The site on Entamoeba histolytica profilin-1 posed a problem of mixed chemistry. Its helices set aromatic rings among serines and aspartates, right beside the N-terminus, so a binder had to cover greasy surface without stranding polar groups. The structures and the effects on binding described here were all computed, never measured.

The target sequence: MSWQSYVDSFLVGAGKGMGGAIIGLQGGVWAASANCTPSAQESVAIGTACASNIAGLQQTGVVIGGKKYMITRVDADEGTAMGKKGAEGISIYKTKQAVIIGYFSDASVSAGQNSDATYKCAKYLMDAGY

The starting nanobody: EVQVVESGGGLVQPGGSLRLSCAASGFTSGTRIDIMGWYRQAPGNQHERVAIIFLNGYTYYPDSVKGRFTISRDNAKNTGYLQMNSLKSEDTAVYYCAAHLRPDLEYDYWGQGTQVTVSS

This is the structural model for those sequences.
């Protein structure tokens, strides 16, 4: 059981077609589901943007597995962002040491459900000092 | 040294119940186990995650056992439990307890396993 347990339980386990990833603020994929696997380069771009200026994601978008998500909402004070690519969506929550990414693709899952699952994972890790 | 020991396995008829226990010991003072989990392996199969429970009580179950199995933990005793109800022959396996101390640790502590056999 490693970082993958948190992805599997909090993100994949939260609903049909859901998934996600945990990446370092300097890049590096600590864990990911098959349907949401950043490349090494993508993880560096996402991690460093979240660490330095998360609001800038609204200008650049976020690329995961070669798919570009348009960022539709950012809360820089909370360190959060939400994005969409067609019927697929992501939620992003920055913690002290990592970035938690929640993913959904199934029509039965709302952006709110995905954001809530992503928040619960991030909250758990922040409460543990991550 | 850290030890994880399972108990409570046995032979039971279909539809029956068993309660497995997992005792973890040998941790330094103040160390708490982040995740306790139950896994199983039947002959010819890979390990299957059956249930996990986080320090804050959050749980996860695969569909194959959801509604039939319940994981719990007693943090004061560093002990986990798996209540298995409505057992089926497909639940026959060696059941392993695993303990994960903190998120960034690459190693789990595993027990030796306890046999569960569901047979008429």
């Amino acid at each position: 059981m490693s970082w993958q347990s948190y992805v599997d339980s909090f993100l994949v386990g939260a609903g049909k077609g859901m998934g996600g990833a945990i990446i370092g603020l300097q890049g590096g994929v600590w864990a990911a589901s098959a349907n949401c696997t950043p490349s090494a380069q993508e993880s560096v771009a996402i991690g460093t943007a979240c660490a330095s200026n998360i609001a800038g994601l609204q200008q650049t978008g976020v690329v995961i597995g070669g798919k570009k998500y348009m960022i539709t909402r950012v809360d820089a004070d909370e360190g959060t962002a939400m994005g969409k690519k067609g019927a697929e969506g992501i939620s992003i929550y920055k913690t002290k040491q990592a970035v938690i990414i929640g993913y959904f693709s199934d029509a039965s899952v709302s952006a709110g459900q995905n954001s809530d699952a992503t928040y619960k994972c991030a909250k758990y890790l922040m409460d543990a000092g991550y | 040294e850290v030890q994880v020991v399972e108990s409570g396995g046995g032979l039971v008829q279909p539809g029956g119940s068993l309660r497995l226990s997992c005792a973890a010991s040998g941790f330094t003072s103040g160390t708490r186990i982040d995740i306790m989990g139950w896994y199983r392996q039947a002959p010819g199969n890979q390990h299957e995650r059956v249930a996990i429970i986080f320090l804050n009580g959050y749980t996860y179950y695969p569909d194959s056992v959801k509604g039939r199995f319940t994981i719990s933990r007693d943090n004061a005793k560093n002990t986990g439990y798996l209540q298995m109800n409505s057992l089926k022959s497909e639940d026959t396996a060696v059941y392993y307890c695993a303990a994960h101390l903190r998120p960034d640790l690459e190693y789990d502590y595993w027990g030796q396993g306890t046999q569960v056999t569901v047979s008429s």

Numbering runs sequentially along each chain, without an antibody scheme. Every mutation was made in the nanobody, on the best design so far, called the template.

R102F, in CDR3, was expected to reduce affinity. The arginine had only grazed target Y6 and Y130, and the mutant could not be placed reliably, so the contacts left the loss unexplained.

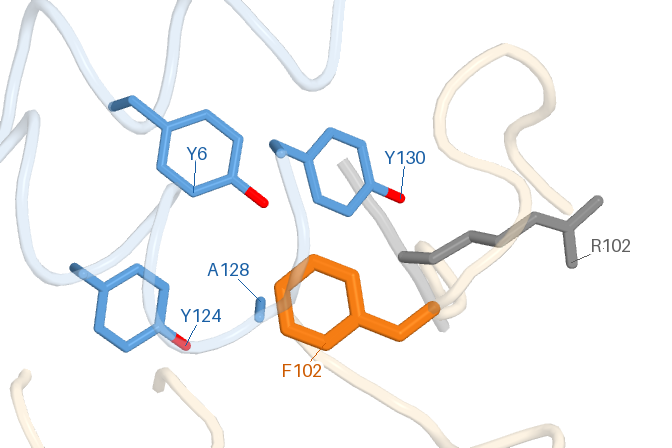
R102F near target Y6, Y124, A128 and Y130, with the old side chain gray, the new one orange and target residues blue. Here and below, any dashes link polar atoms that lie close in one sampled model; some don't hold up in repeat predictions, and the text doesn't count them.

Y58V, in CDR2, lowered the expected affinity. The tyrosine had rested against target S9 and F10, and valine yielded no dependable pose, perhaps because a short, branched side chain could not reach that patch.

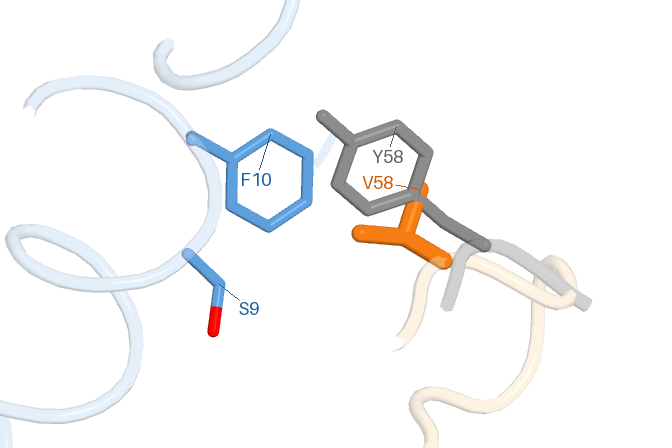
Y58V beside target S9 and F10.

I52F, in CDR2, was expected to leave affinity about unchanged. Isoleucine had skimmed target M1 and S9, whereas phenylalanine settled against M1. Binder R49 gained a hydrogen bond to target S9, but the backbone of binder L55 lost one to target Y124, plausibly an even trade. The template stayed.

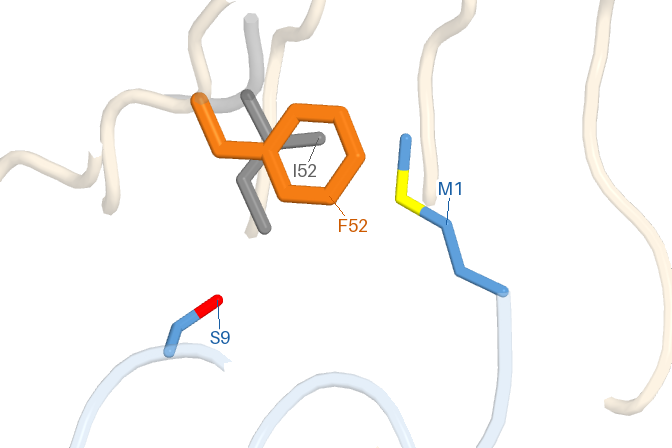
I52F with target M1 and S9.

F54L+E106G, spanning CDR2 and CDR3, was expected to reduce affinity sharply. Binder F54 had lain against target Y6, S9, F10 and Y124, while E106 had no steady partner. No reliable pose emerged, and either the lost ring or a loop loosened by glycine could have been responsible.

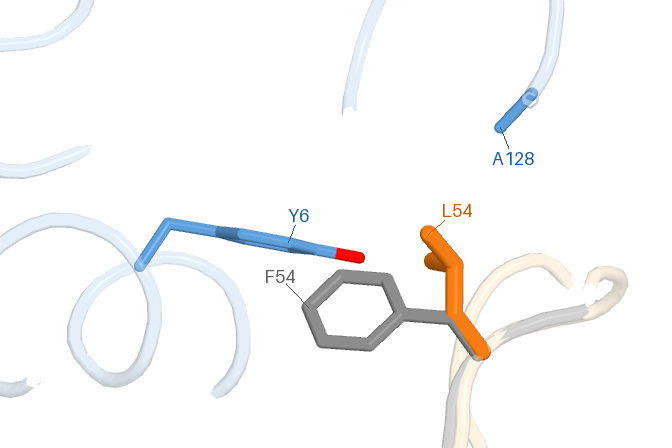
F54L with target Y6 and A128, the old binder laid onto the new pose.

With D34F, in CDR1, affinity was expected to fall. The aspartate had hydrogen-bonded to target Y6 and Y124 and leaned on the latter. Phenylalanine has no oxygen to accept those bonds, which may explain why the complex became uncertain.

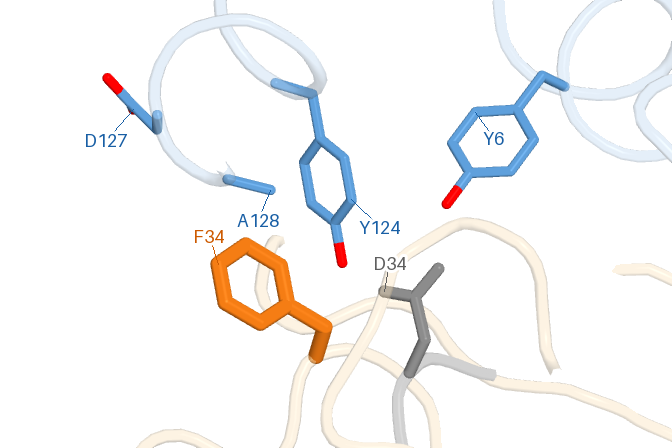
D34F among target Y6, Y124, D127 and A128.

I52Y+D108E made little difference to expected affinity and was not kept. The tyrosine met target M1 and S5, while the CDR3 glutamate preserved aspartate's packing and backbone hydrogen bond at M1. Small gains elsewhere may have been offset by binder P103 leaving target W3 and Y6.

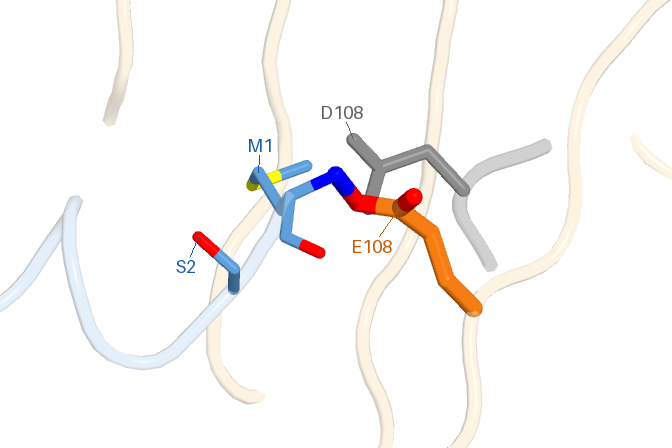
D108E beside target M1 and S2.

L55A, in CDR2, was expected to reduce affinity. Its backbone hydrogen bond to target Y124 survived, but binder Y60 lost contact with target S9 and G13, suggesting an indirect cost in how the loop sat.

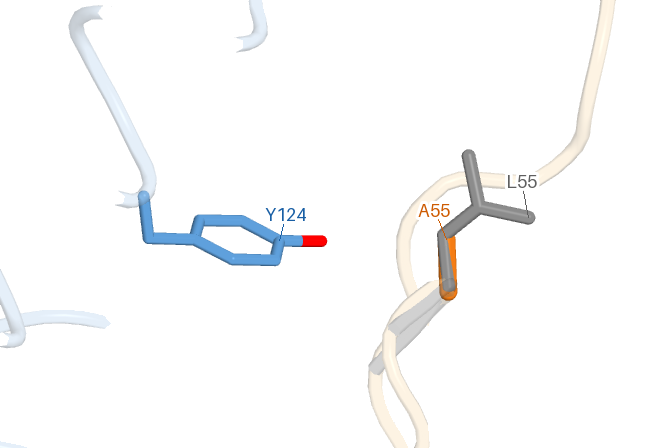
L55A next to target Y124.

Y58T brought a large drop in expected affinity. The ring that had covered target S9 and F10 was gone, and no trustworthy pose remained. Threonine, like valine, was probably too short, and its hydroxyl was evidently no substitute.

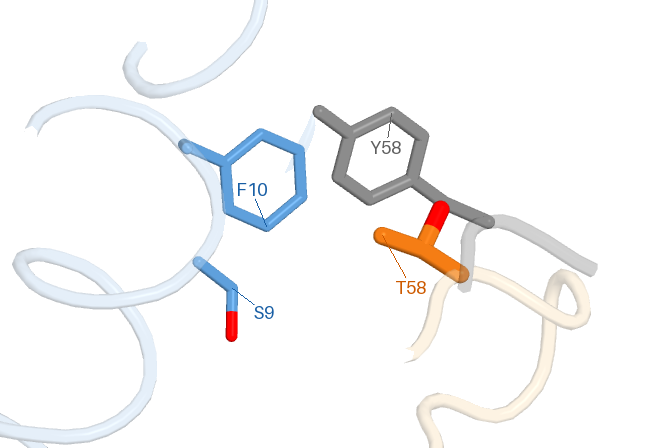
Y58T beside target S9 and F10.

I35S+H100N, in CDR1 and CDR3, was expected to enhance affinity and became the template. Serine gave up isoleucine's contacts with target M1 and Y6, and asparagine surrendered histidine's hold on M1, merely brushing target S2. Meanwhile binder D34 gained a backbone hydrogen bond with target Y124, and binder R49 both touched and hydrogen-bonded to target S5. Smaller side chains may have let the surfaces settle together, though neither mutation was tested alone.

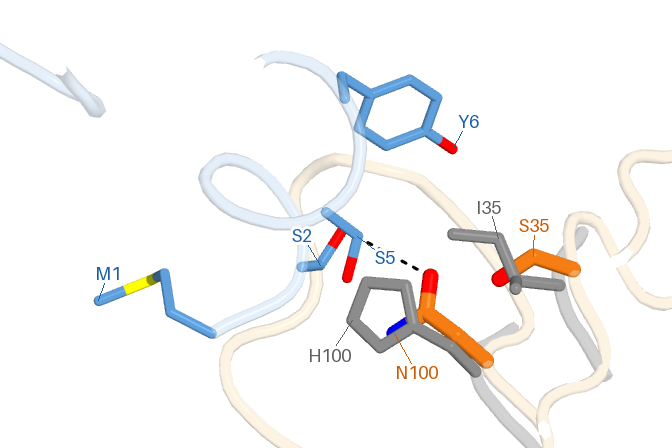
I35S+H100N with target M1, S2, S5 and Y6.

F54L+R102F raised the expected affinity and was carried forward. Leucine kept target Y6, S9 and F10 but released Y124, while the new phenylalanine lay against target D127 and A128, where arginine had made no contact. Binder Y39, I52 and Y60 picked up target M1, S5 and D8, respectively, although the previous design's new bonds disappeared. Both mutations had appeared in losing designs, so their value apparently depended on each other or on the altered template.

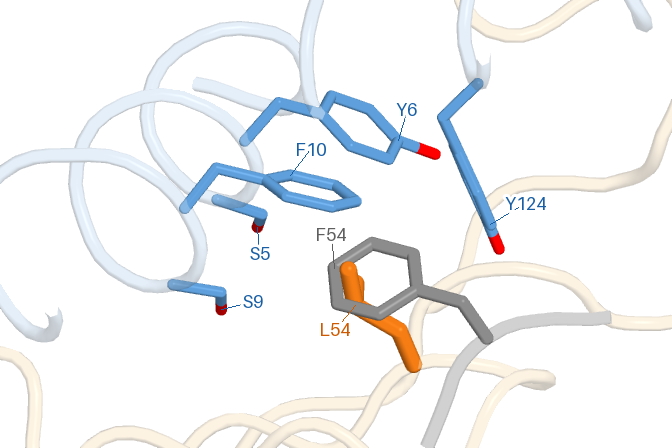
F54L among target S5, Y6, S9, F10 and Y124.

D34H was expected to reduce affinity severely. Aspartate had still bridged target Y6 and Y124, and histidine left the pose unresolved. Together with D34F, this suggested that the two tyrosines preferred a compact carboxylate to a ring, even a polar one.

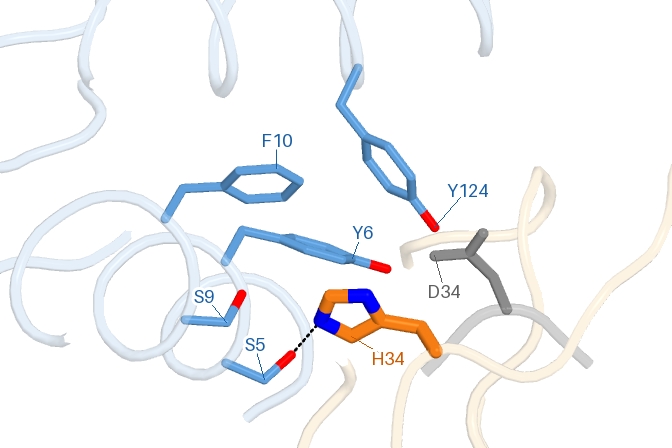
D34H with target Y6, F10 and Y124.

For Y58D+N100L, expected affinity fell steeply. The pair removed the ring against target S9 and F10 and the amide that, in this template, hydrogen-bonded to target Y6. The binder could not be positioned with confidence, and the two losses could not be separated.

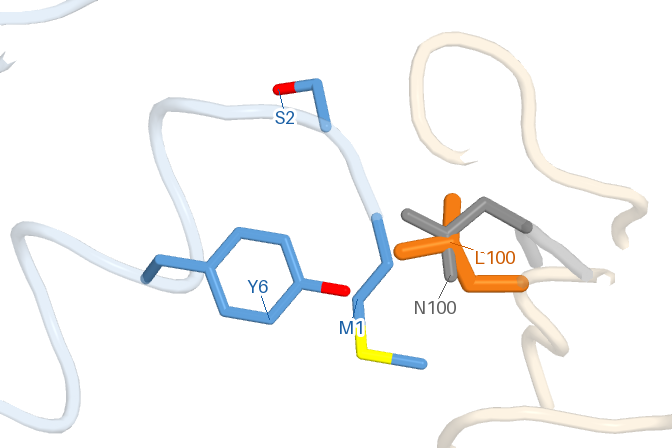
N100L near target M1, S2 and Y6.

Y58N+D104E was expected to reduce affinity greatly. Asparagine scarcely reached target S9 and F10, while the CDR3 glutamate, like the aspartate before it, only grazed target Y130. Binder N100 also lost its bond to target Y6. The missing ring was the likelier cause, given the earlier single mutations there.

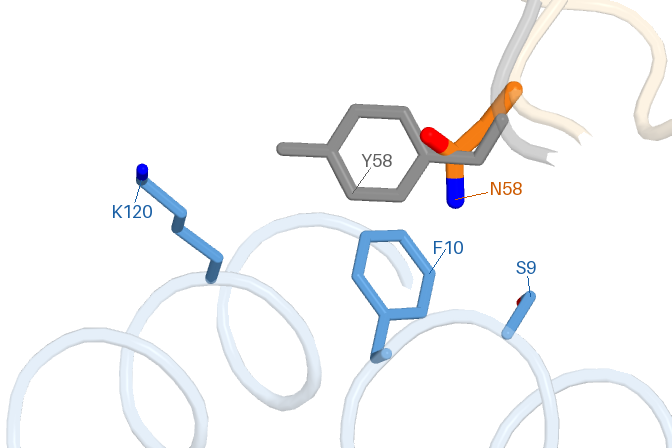
Y58N with target S9, F10 and K120.

L55R was expected to enhance affinity and joined the template. Both leucine and arginine made only glancing contact with target Y124, so the contacts did not explain the gain.

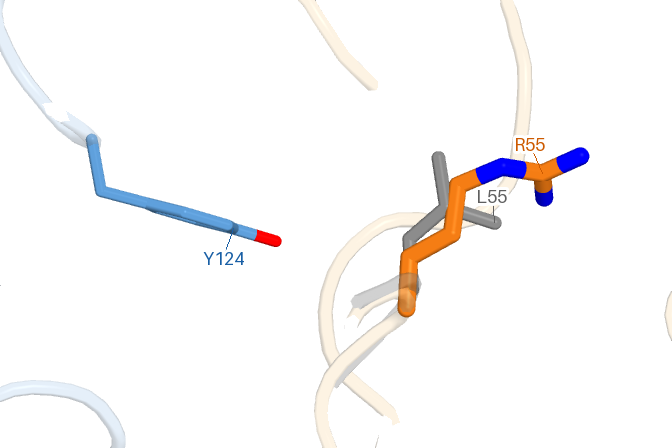
L55R next to target Y124.

S35I+Y60F cut the expected affinity heavily. The restored isoleucine pressed on target S2, S5 and Y6, and the CDR2 phenylalanine kept target D8 but lost V12. Binder L105 and E106 both came away from target W3. Added bulk at position 35 might have displaced CDR3, but the missing tyrosine hydroxyl could also have mattered.

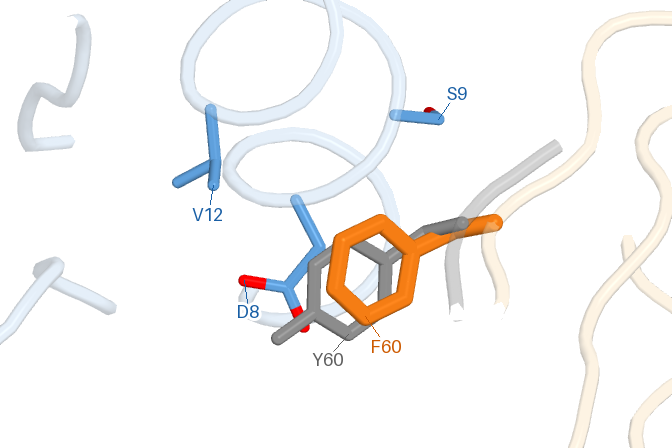
Y60F beside target D8, S9 and V12.

E106G was expected to enhance affinity slightly and was retained. Glutamate's contact with target W3 gave way to a backbone hydrogen bond with target S2. Glycine's flexibility may have let the main chain approach, a benefit not seen when it accompanied F54L on the starting nanobody.

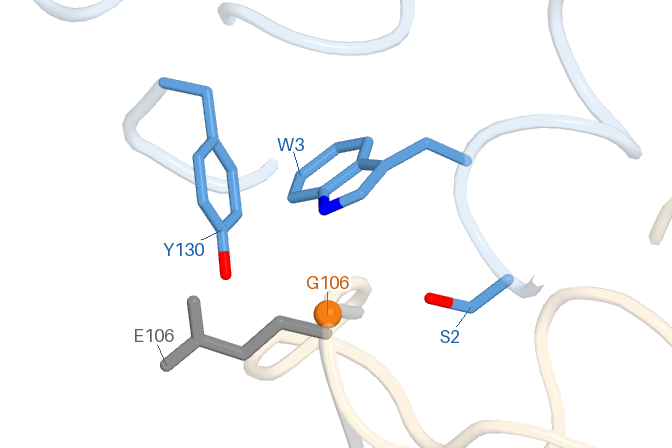
E106G with target S2, W3 and Y130.

A98M, at the base of CDR3, was expected to reduce affinity. Alanine had lightly touched target M1, and methionine did no more at target S5. Although binder N100 gained contacts, binder Y39 lost target M1 and binder L105 lost target A128, as though the extra bulk had disturbed its neighbours.

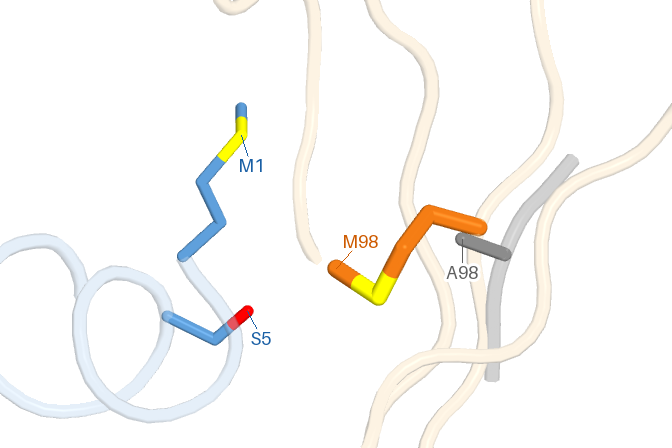
A98M near target M1 and S5.

The best design was therefore I35S+F54L+L55R+H100N+R102F+E106G. Its interface was confidently modelled, and together these mutations were expected to enhance affinity greatly over the starting nanobody.

Its sequence: EVQVVESGGGLVQPGGSLRLSCAASGFTSGTRIDSMGWYRQAPGNQHERVAIILRNGYTYYPDSVKGRFTISRDNAKNTGYLQMNSLKSEDTAVYYCAANLFPDLGYDYWGQGTQVTVSS

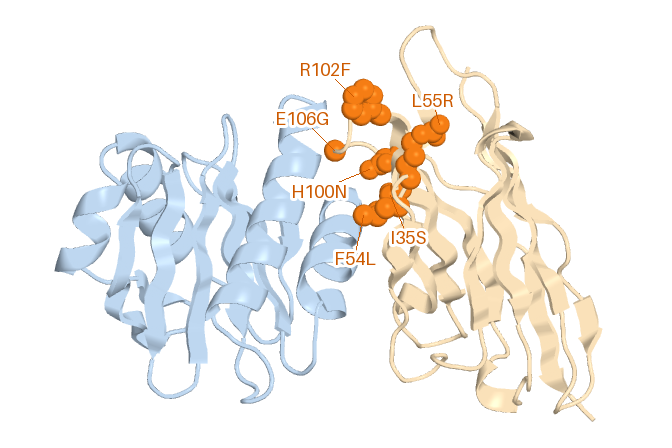
The whole final complex, with profilin pale blue, the nanobody pale orange and the mutated side chains as orange spheres.

The predictions favored a binder with compact hydrogen-bonding groups facing profilin's tyrosines: D34 for target Y6 and Y124, and N100 for target Y6. They favored hydrophobic cover over target S9 and F10, from binder L54 and the ring of Y58. Beside that patch, binder Y60 covered target D8 and V12, and framework R49 formed a salt bridge with D8. In CDR3, F102 lay on target D127 and A128, L105 nestled among target W3, Y6, A128 and Y130, and backbone hydrogen bonds reached target S2 and Y130. Binder Y39, D108 and W110 surrounded target M1.

The changes to avoid, by these predictions, were a ring at binder position 34, a short side chain at 58, alanine at 55, and added bulk at 98 or, less certainly, 35. Arginine was favored at 55 for no visible reason, while L54, F102 and G106 were favored only in the right company, so a mutation that lost on one template was worth trying again on another.